The target was a DUF4183 domain-containing protein from Paenibacillus.

Target sequence: MGRKRACTIRRVRTIEIRPKVKRYFYITPTNIELTEDGYVISPKQCMNDRGNAAESFCNFGKAGYFNLYINGVMQGGSLYKVNSRRLALTATGQTIYEGTPIILESIGFYLVKKK

Starting nanobody, numbered sequentially along the chain: QVQLVESGGGPVEAGGSLRLSCAASGRDLDLLIIAWFRQAPGKEREFLSVLNLLSGRISIADSVKGRFTMSRDPAKITVYLQMNGLKPEDTAVYYCAAGFPNGNVPFDDLSRYDDWGQGTQVTVSS

Computed backbone of the complex, before any changes:
Amino acid sequence: MGRKRACTIRRVRTIEIRPKVKRYFYITPTNIELTEDGYVISPKQCMNDRGNAAESFCNFGKAGYFNLYINGVMQGGSLYKVNSRRLALTATGQTIYEGTPIILESIGFYLVKKK
Amino acid sequence: QVQLVESGGGPVEAGGSLRLSCAASGRDLDLLIIAWFRQAPGKEREFLSVLNLLSGRISIADSVKGRFTMSRDPAKITVYLQMNGLKPEDTAVYYCAAGFPNGNVPFDDLSRYDDWGQGTQVTVSS
Repeated sequence: MGRKRACTIRRVRTIEIRPKVKRYFYITPTNIELTEDGYVISPKQCMNDRGNAAESFCNFGKAGYFNLYINGVMQGGSLYKVNSRRLALTATGQTIYEGTPIILESIGFYLVKKK
Repeated sequence: QVQLVESGGGPVEAGGSLRLSCAASGRDLDLLIIAWFRQAPGKEREFLSVLNLLSGRISIADSVKGRFTMSRDPAKITVYLQMNGLKPEDTAVYYCAAGFPNGNVPFDDLSRYDDWGQGTQVTVSS
């Protein structure tokens, strides 16, 4: 925190809000049927941004949110549920065909002090 | 892991009714499917019904449709099997089972379910 000084340009401590984004990539290995039941994906089935299997889905809680993309199309929030251990897709009546990218994006925010 | 405890079994006369309860405890309970199965002596486990706790959807096997219904306590992770018009052929050990949704595997496939209760005996006298 800067202190005010007479006759000088005060160095102001600014606080920035910066996003933190974690991504998890699942390429469907077979068709996924959402006709009568949903489908649950675990982090170990997903690759993270560094190309490694994920250990958990990062959940920023109330300080963040998720986006889900199936074949590049953003999914409405009521069509899935996420915690650190599970991504649950609801029974929508669709078939997700083999080789379809499913991408979970976890967005949080943090404060950074700048000079 | 999910722990399941069945209750409500016992003797009943033919034509009577029973309500079975399955109390679930553990992690990720709201993401489960919970199913009822039964096993008569010398027979394989038979699928009866399933509830998806996330969606609220219920599926009931044709063999008991119209006599058995499934429901849940909205305040608890407790599911019920209401059995009406009971017949001696309904005599079996009744199990609840829990697993995660997987639309690629039929509901009557036992591999769908990771956790099983101890079972509760239902005996229907003629």

Every structure and outcome here was computed, and none was measured.

The first step changed binder Asp28 to Glu, which reduced predicted binding. In CDR1, the aspartate had hydrogen-bonded to target Asn83 and formed a salt bridge with target Arg85. Glutamate kept the charge on a longer side chain, but the variant could not be placed reliably on the target, leaving the cause unclear. The starting nanobody remained the working design.

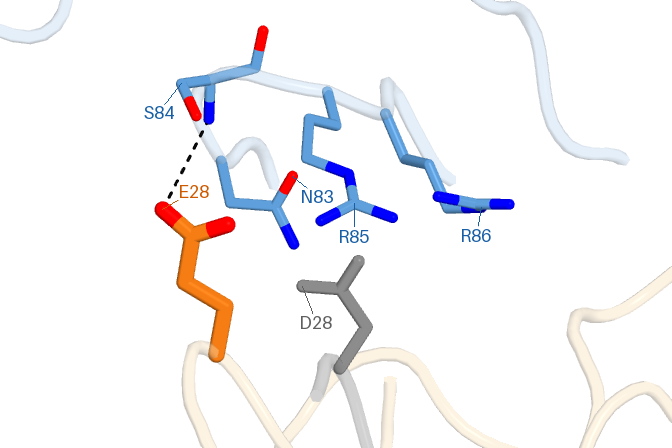
Binder Asp28 to Glu beside target Asn83, Ser84, Arg85 and Arg86, with the old side chain gray, the new one orange and target residues blue. In every panel, a dashed line is a polar contact in that particular model; the discussion ignores those that don't recur across predictions.

Changing binder Pro101 to Asn made for a far worse predicted binder. This CDR3 proline had rested against target Gly38 and Val40, with a backbone hydrogen bond to Val40. The variant had no dependable binding mode, perhaps because asparagine lacks the ring that supplied a nonpolar surface and stiffened the loop. Proline stayed.

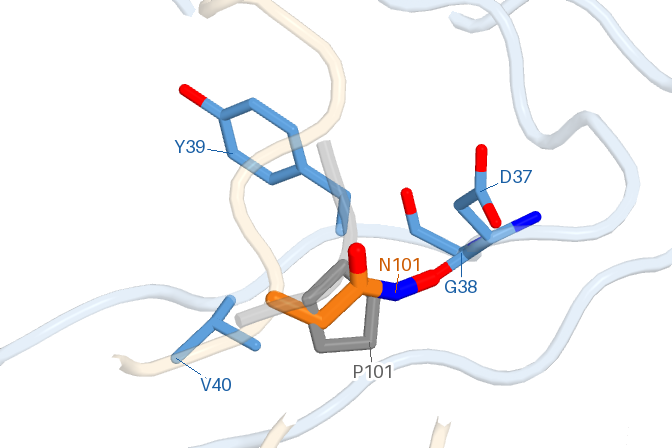
Binder Pro101 to Asn, with target Asp37, Gly38, Tyr39 and Val40.

Binder Asp28 to Glu and Ser55 to Asp were checked together in silico and looked like an upgrade. Glu28 kept the hydrogen bond to target Asn83 and made its salt bridge with target Arg86. In CDR2, Asp55 grazed target Ala91, where serine had made no lasting contact, while binder Pro101 lost its backbone hydrogen bond. Since Glu28 alone had done worse, Asp55 apparently made the difference, by itself or in combination, though its faint contact hardly explained how. Both mutations entered the working design.

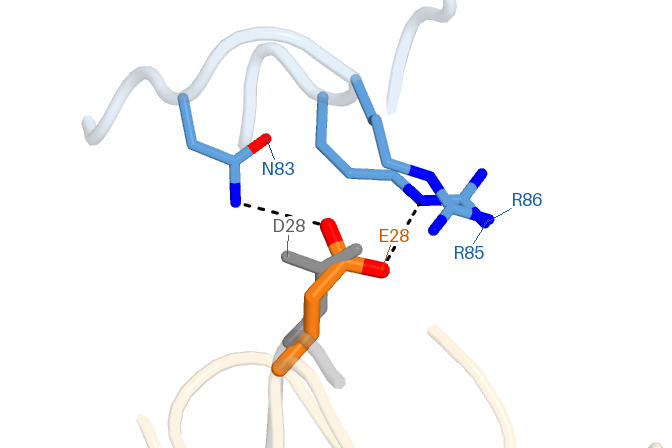
Binder Asp28 to Glu in the double mutant, with target Asn83, Arg85 and Arg86.

Next to the working design, the variant with binder Asn104 to Leu was predicted to bind far worse. The CDR3 asparagine had hydrogen-bonded to the backbone of target loop residues Asn31 and Glu33. Leucine is similar in size, but its side chain cannot make such bonds, which probably explained why no convincing complex emerged. The mutation was dropped.

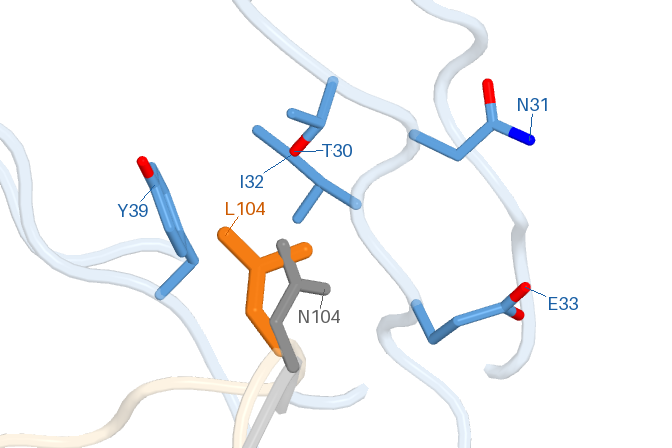
Binder Asn104 to Leu, with target Thr30 through Glu33 and Tyr39.

When introduced into the binder, Arg112 to His severely impaired modelled binding. The CDR3 arginine had formed a salt bridge with target Asp37, and the variant's placement was uncertain. Histidine, being shorter and mostly uncharged, was presumably a poor partner for that carboxylate. Arginine was retained.

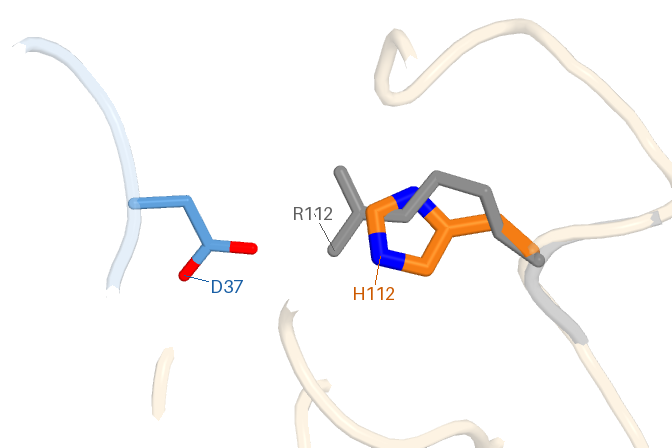
Binder Arg112 to His, overlaid on the earlier design's pose, with target Asp37.

What binder Leu31 to Phe did was boost predicted binding. Leucine in this CDR1 position had lain against target Lys81 and Arg86. Phenylalanine kept those contacts and also reached Val82, Asn83 and Ala88, suggesting that its broad ring covered the target's strands more fully. Phe31 was carried forward.

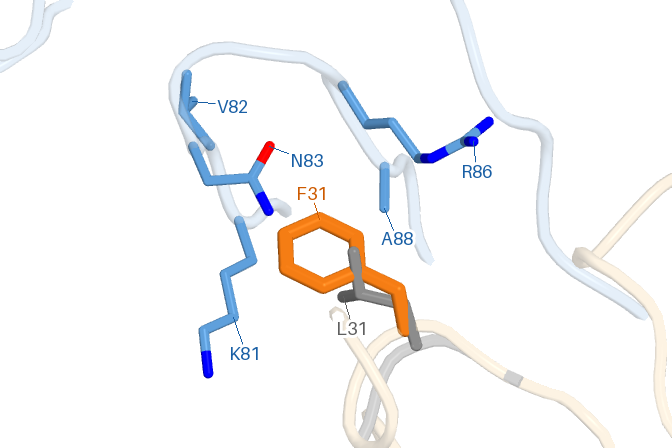
Binder Leu31 to Phe, with target Lys81, Val82, Asn83, Arg86 and Ala88.

Mutating binder Asn104 to Tyr made for a much worse binder in the predictions. No trustworthy arrangement replaced the one in which asparagine bonded to the backbone of target Asn31 and Glu33. Tyrosine can form hydrogen bonds, but only at the far end of a bulky ring. Together with the leucine result, this suggested a need for a compact polar group, and Asn104 stayed.

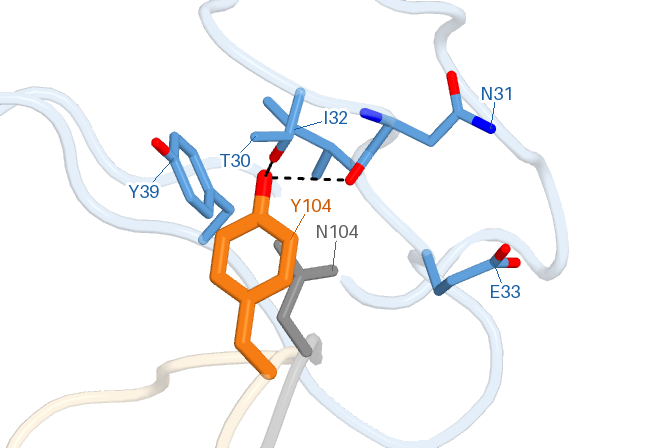
Binder Asn104 to Tyr, with target Thr30 through Glu33 and Tyr39.

Checked in silico, binder Asp55 to Ile looked like a large downgrade. Aspartate had only brushed target Thr90 and Ala91. Isoleucine settled against Thr90, but binder Arg57 lost its packing against target Ala91, as did binder Phe31 against target Val82. A branched, nonpolar side chain beside this target loop may have disturbed the wider fit. The working design kept Asp55.

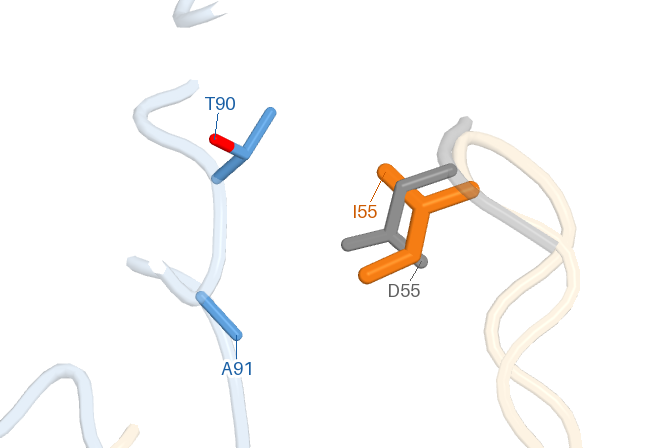
Binder Asp55 to Ile, with target Thr90 and Ala91.

Compared with the working design, the variant with binder Arg112 to Met was expected to bind much more weakly. Methionine offered much of arginine's length but no charge for the salt bridge to target Asp37, and the complex could not be modelled with confidence. As with histidine, the missing positive charge was the likely cause. The mutation was discarded.

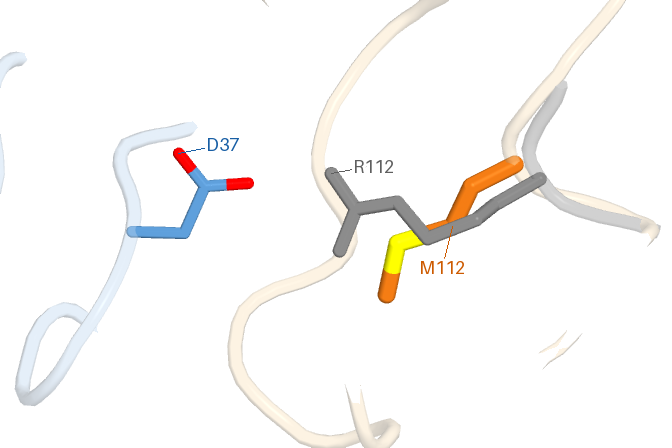
Binder Arg112 to Met, overlaid on the earlier design's pose, with target Asp37.

Introduced into the binder's CDR1, Ile33 to Lys impaired computed binding. Isoleucine had scarcely reached target Asp37, whereas lysine lay against it and formed a salt bridge, so the contacts did not explain the result. Stripping water from the lysine may have cost more than the new pairing returned. Ile33 remained.

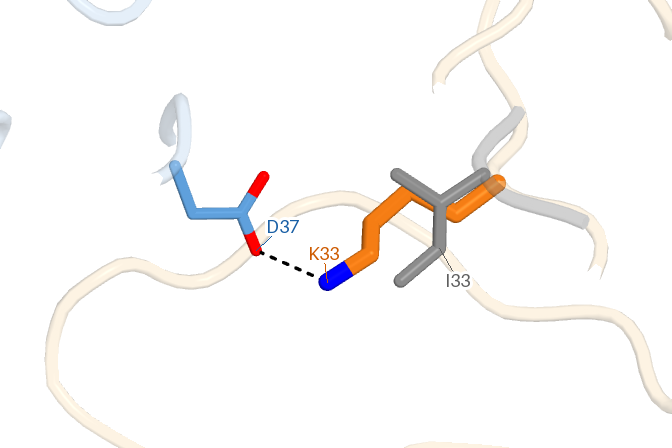
Binder Ile33 to Lys, with target Asp37.

The next step paired binder Asn52 to Glu with Gly103 to Asp, and sharply reduced predicted binding. Asn52 in CDR2 had hydrogen-bonded to target Asp37, and Gly103 in CDR3 had bonded backbone to backbone with target Gly38. The variant found no well-defined position. Added negative charge near the acidic target loop, or crowding where glycine had been, could have been responsible, but neither mutation was tested alone. Neither was kept.

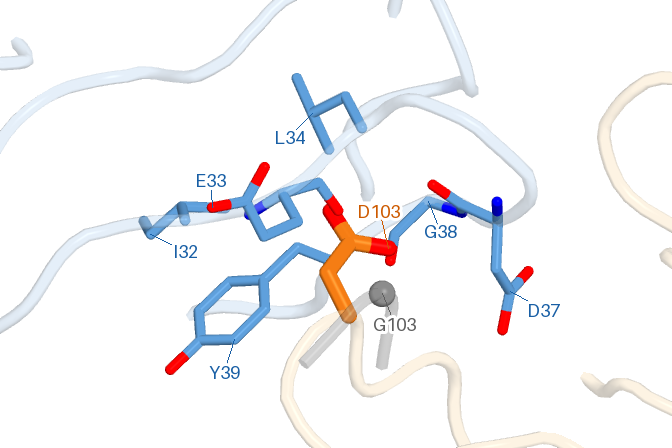
Binder Gly103 to Asp, overlaid on the earlier design's pose, with target Ile32 through Leu34 and Asp37 through Tyr39.

Changing binder Asn52 to Ser made for a better predicted binder. Serine gave up the hydrogen bond to target Asp37 and made no persistent contact itself. Nearby, however, binder Leu54 gained packing against target Ala88, while binder Asp55 pressed against target Thr90 and hydrogen-bonded to the backbone of target Ala91. The smaller residue may have let CDR2 sit more snugly. Ser52 joined the working design.

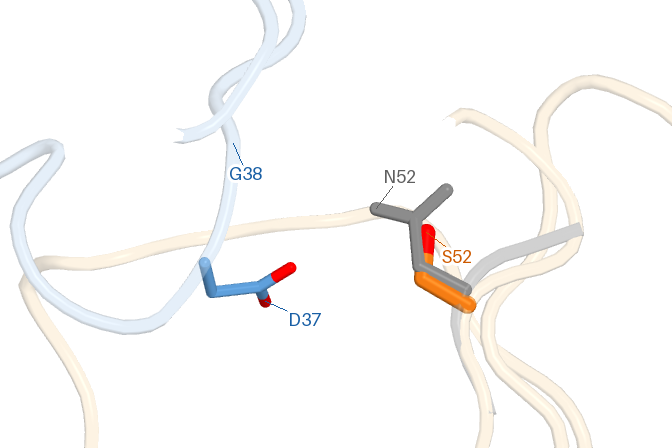
Binder Asn52 to Ser, with target Asp37 and Gly38.

Next to that working design, a variant returning binder Phe31 to Leu was predicted to bind about equally well. Leucine still met target Lys81 and Arg86 but no longer reached Val82, Asn83 or Ala88. The contacts did not explain why this mattered so little; possibly the ring counted for less once CDR2 fitted more closely. Phe31 was left in place.

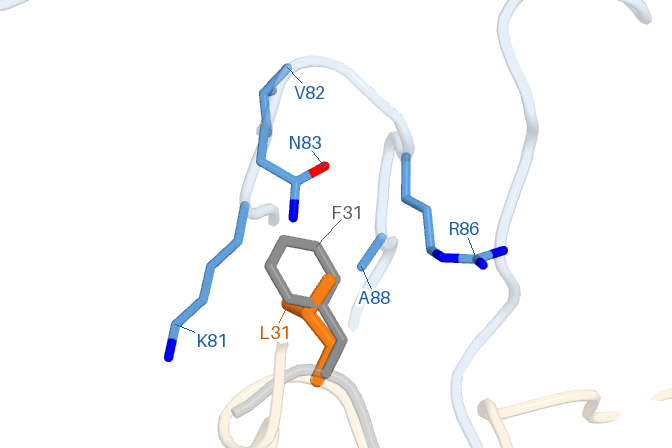
Binder Phe31 to Leu, with target Lys81, Val82, Asn83, Arg86 and Ala88.

In the binder's CDR3, Asn102 to Asp had essentially no effect on modelled binding. Both residues hydrogen-bonded through their backbone to target Asp37 and Gly38 and leaned on target Tyr39. The swap was probably tolerated because those contacts depended on main chain and shape, which changed little. The working design kept Asn102.

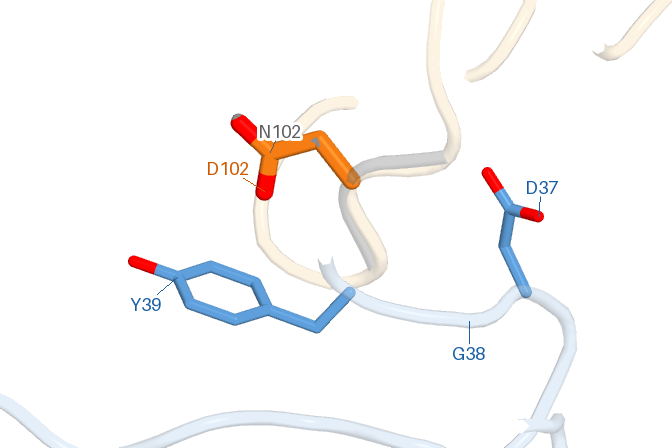
Binder Asn102 to Asp, with target Asp37, Gly38 and Tyr39.

Binder Asp30 to Trp and Phe100 to Tyr, checked together in silico, looked like a major downgrade. In CDR1, Trp30 traded a salt bridge with target Lys81 for packing against Lys81, Arg86 and Ala88. In CDR3, Tyr100 stayed against target Arg86 and added a hydrogen bond to it, but lost phenylalanine's contact with target Val40. The backbone of binder Leu54 gained a hydrogen bond to target Lys81, yet packing disappeared between binder Glu28 and target Arg86, and between binder Phe31 and target Lys81 and Val82. The larger side chains may have displaced useful contacts, though the blame could not be assigned to either. Both mutations were dropped.

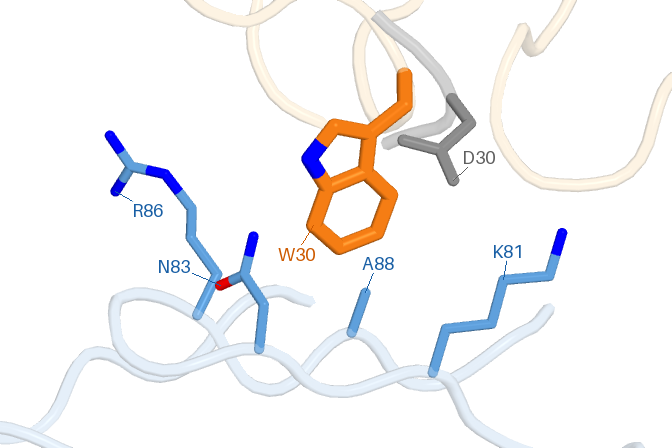
Binder Asp30 to Trp, with target Lys81, Asn83, Arg86 and Ala88.

The best design overall carried Asp28 to Glu, Leu31 to Phe, Asn52 to Ser and Ser55 to Asp. It was predicted to bind far better than the starting nanobody, and its interface was modelled with confidence.

Final sequence: QVQLVESGGGPVEAGGSLRLSCAASGRELDFLIIAWFRQAPGKEREFLSVLSLLDGRISIADSVKGRFTMSRDPAKITVYLQMNGLKPEDTAVYYCAAGFPNGNVPFDDLSRYDDWGQGTQVTVSS

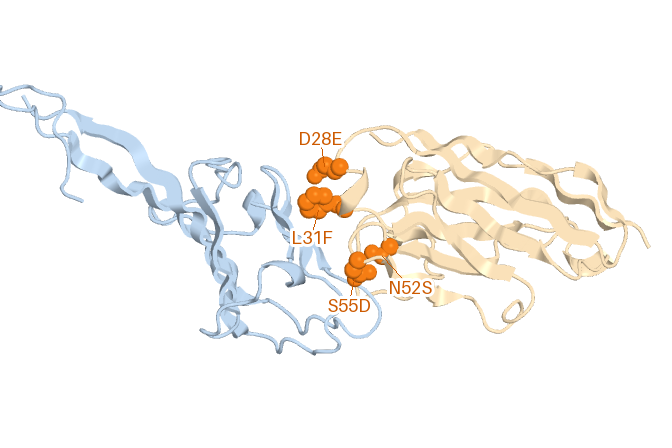
The whole final complex, with the target pale blue, the binder pale orange and side chains that differ from the start as orange spheres.

Along the target stretch from Asn31 to Val40, the predictions favored an intact CDR3: rigid Pro101 for packing, the compact amide of Asn104 for bonding to the target backbone, and positive Arg112 opposite target Asp37. Binder Phe100, Gly103 and Phe107 also lined this surface, though their individual contributions were not isolated, and position 102 accepted Asn or Asp.

From target Lys81 to Ala91, the favored design placed acidic binder residues at 28 and 30 opposite Lys81, Arg85 and Arg86, with Glu28 succeeding only alongside Asp55. Binder position 31 suited a hydrophobic side chain, with Phe better than Leu before Ser52 arrived and comparable afterward. In CDR2, the predictions favored small Ser52 and polar Asp55, with Leu54 and Arg57 also meeting the target. They argued against replacing binder Pro101, Asn104 or Arg112, against Ile at 55 or Lys at 33, and against the pairs Glu52 with Asp103 and Trp30 with Tyr100.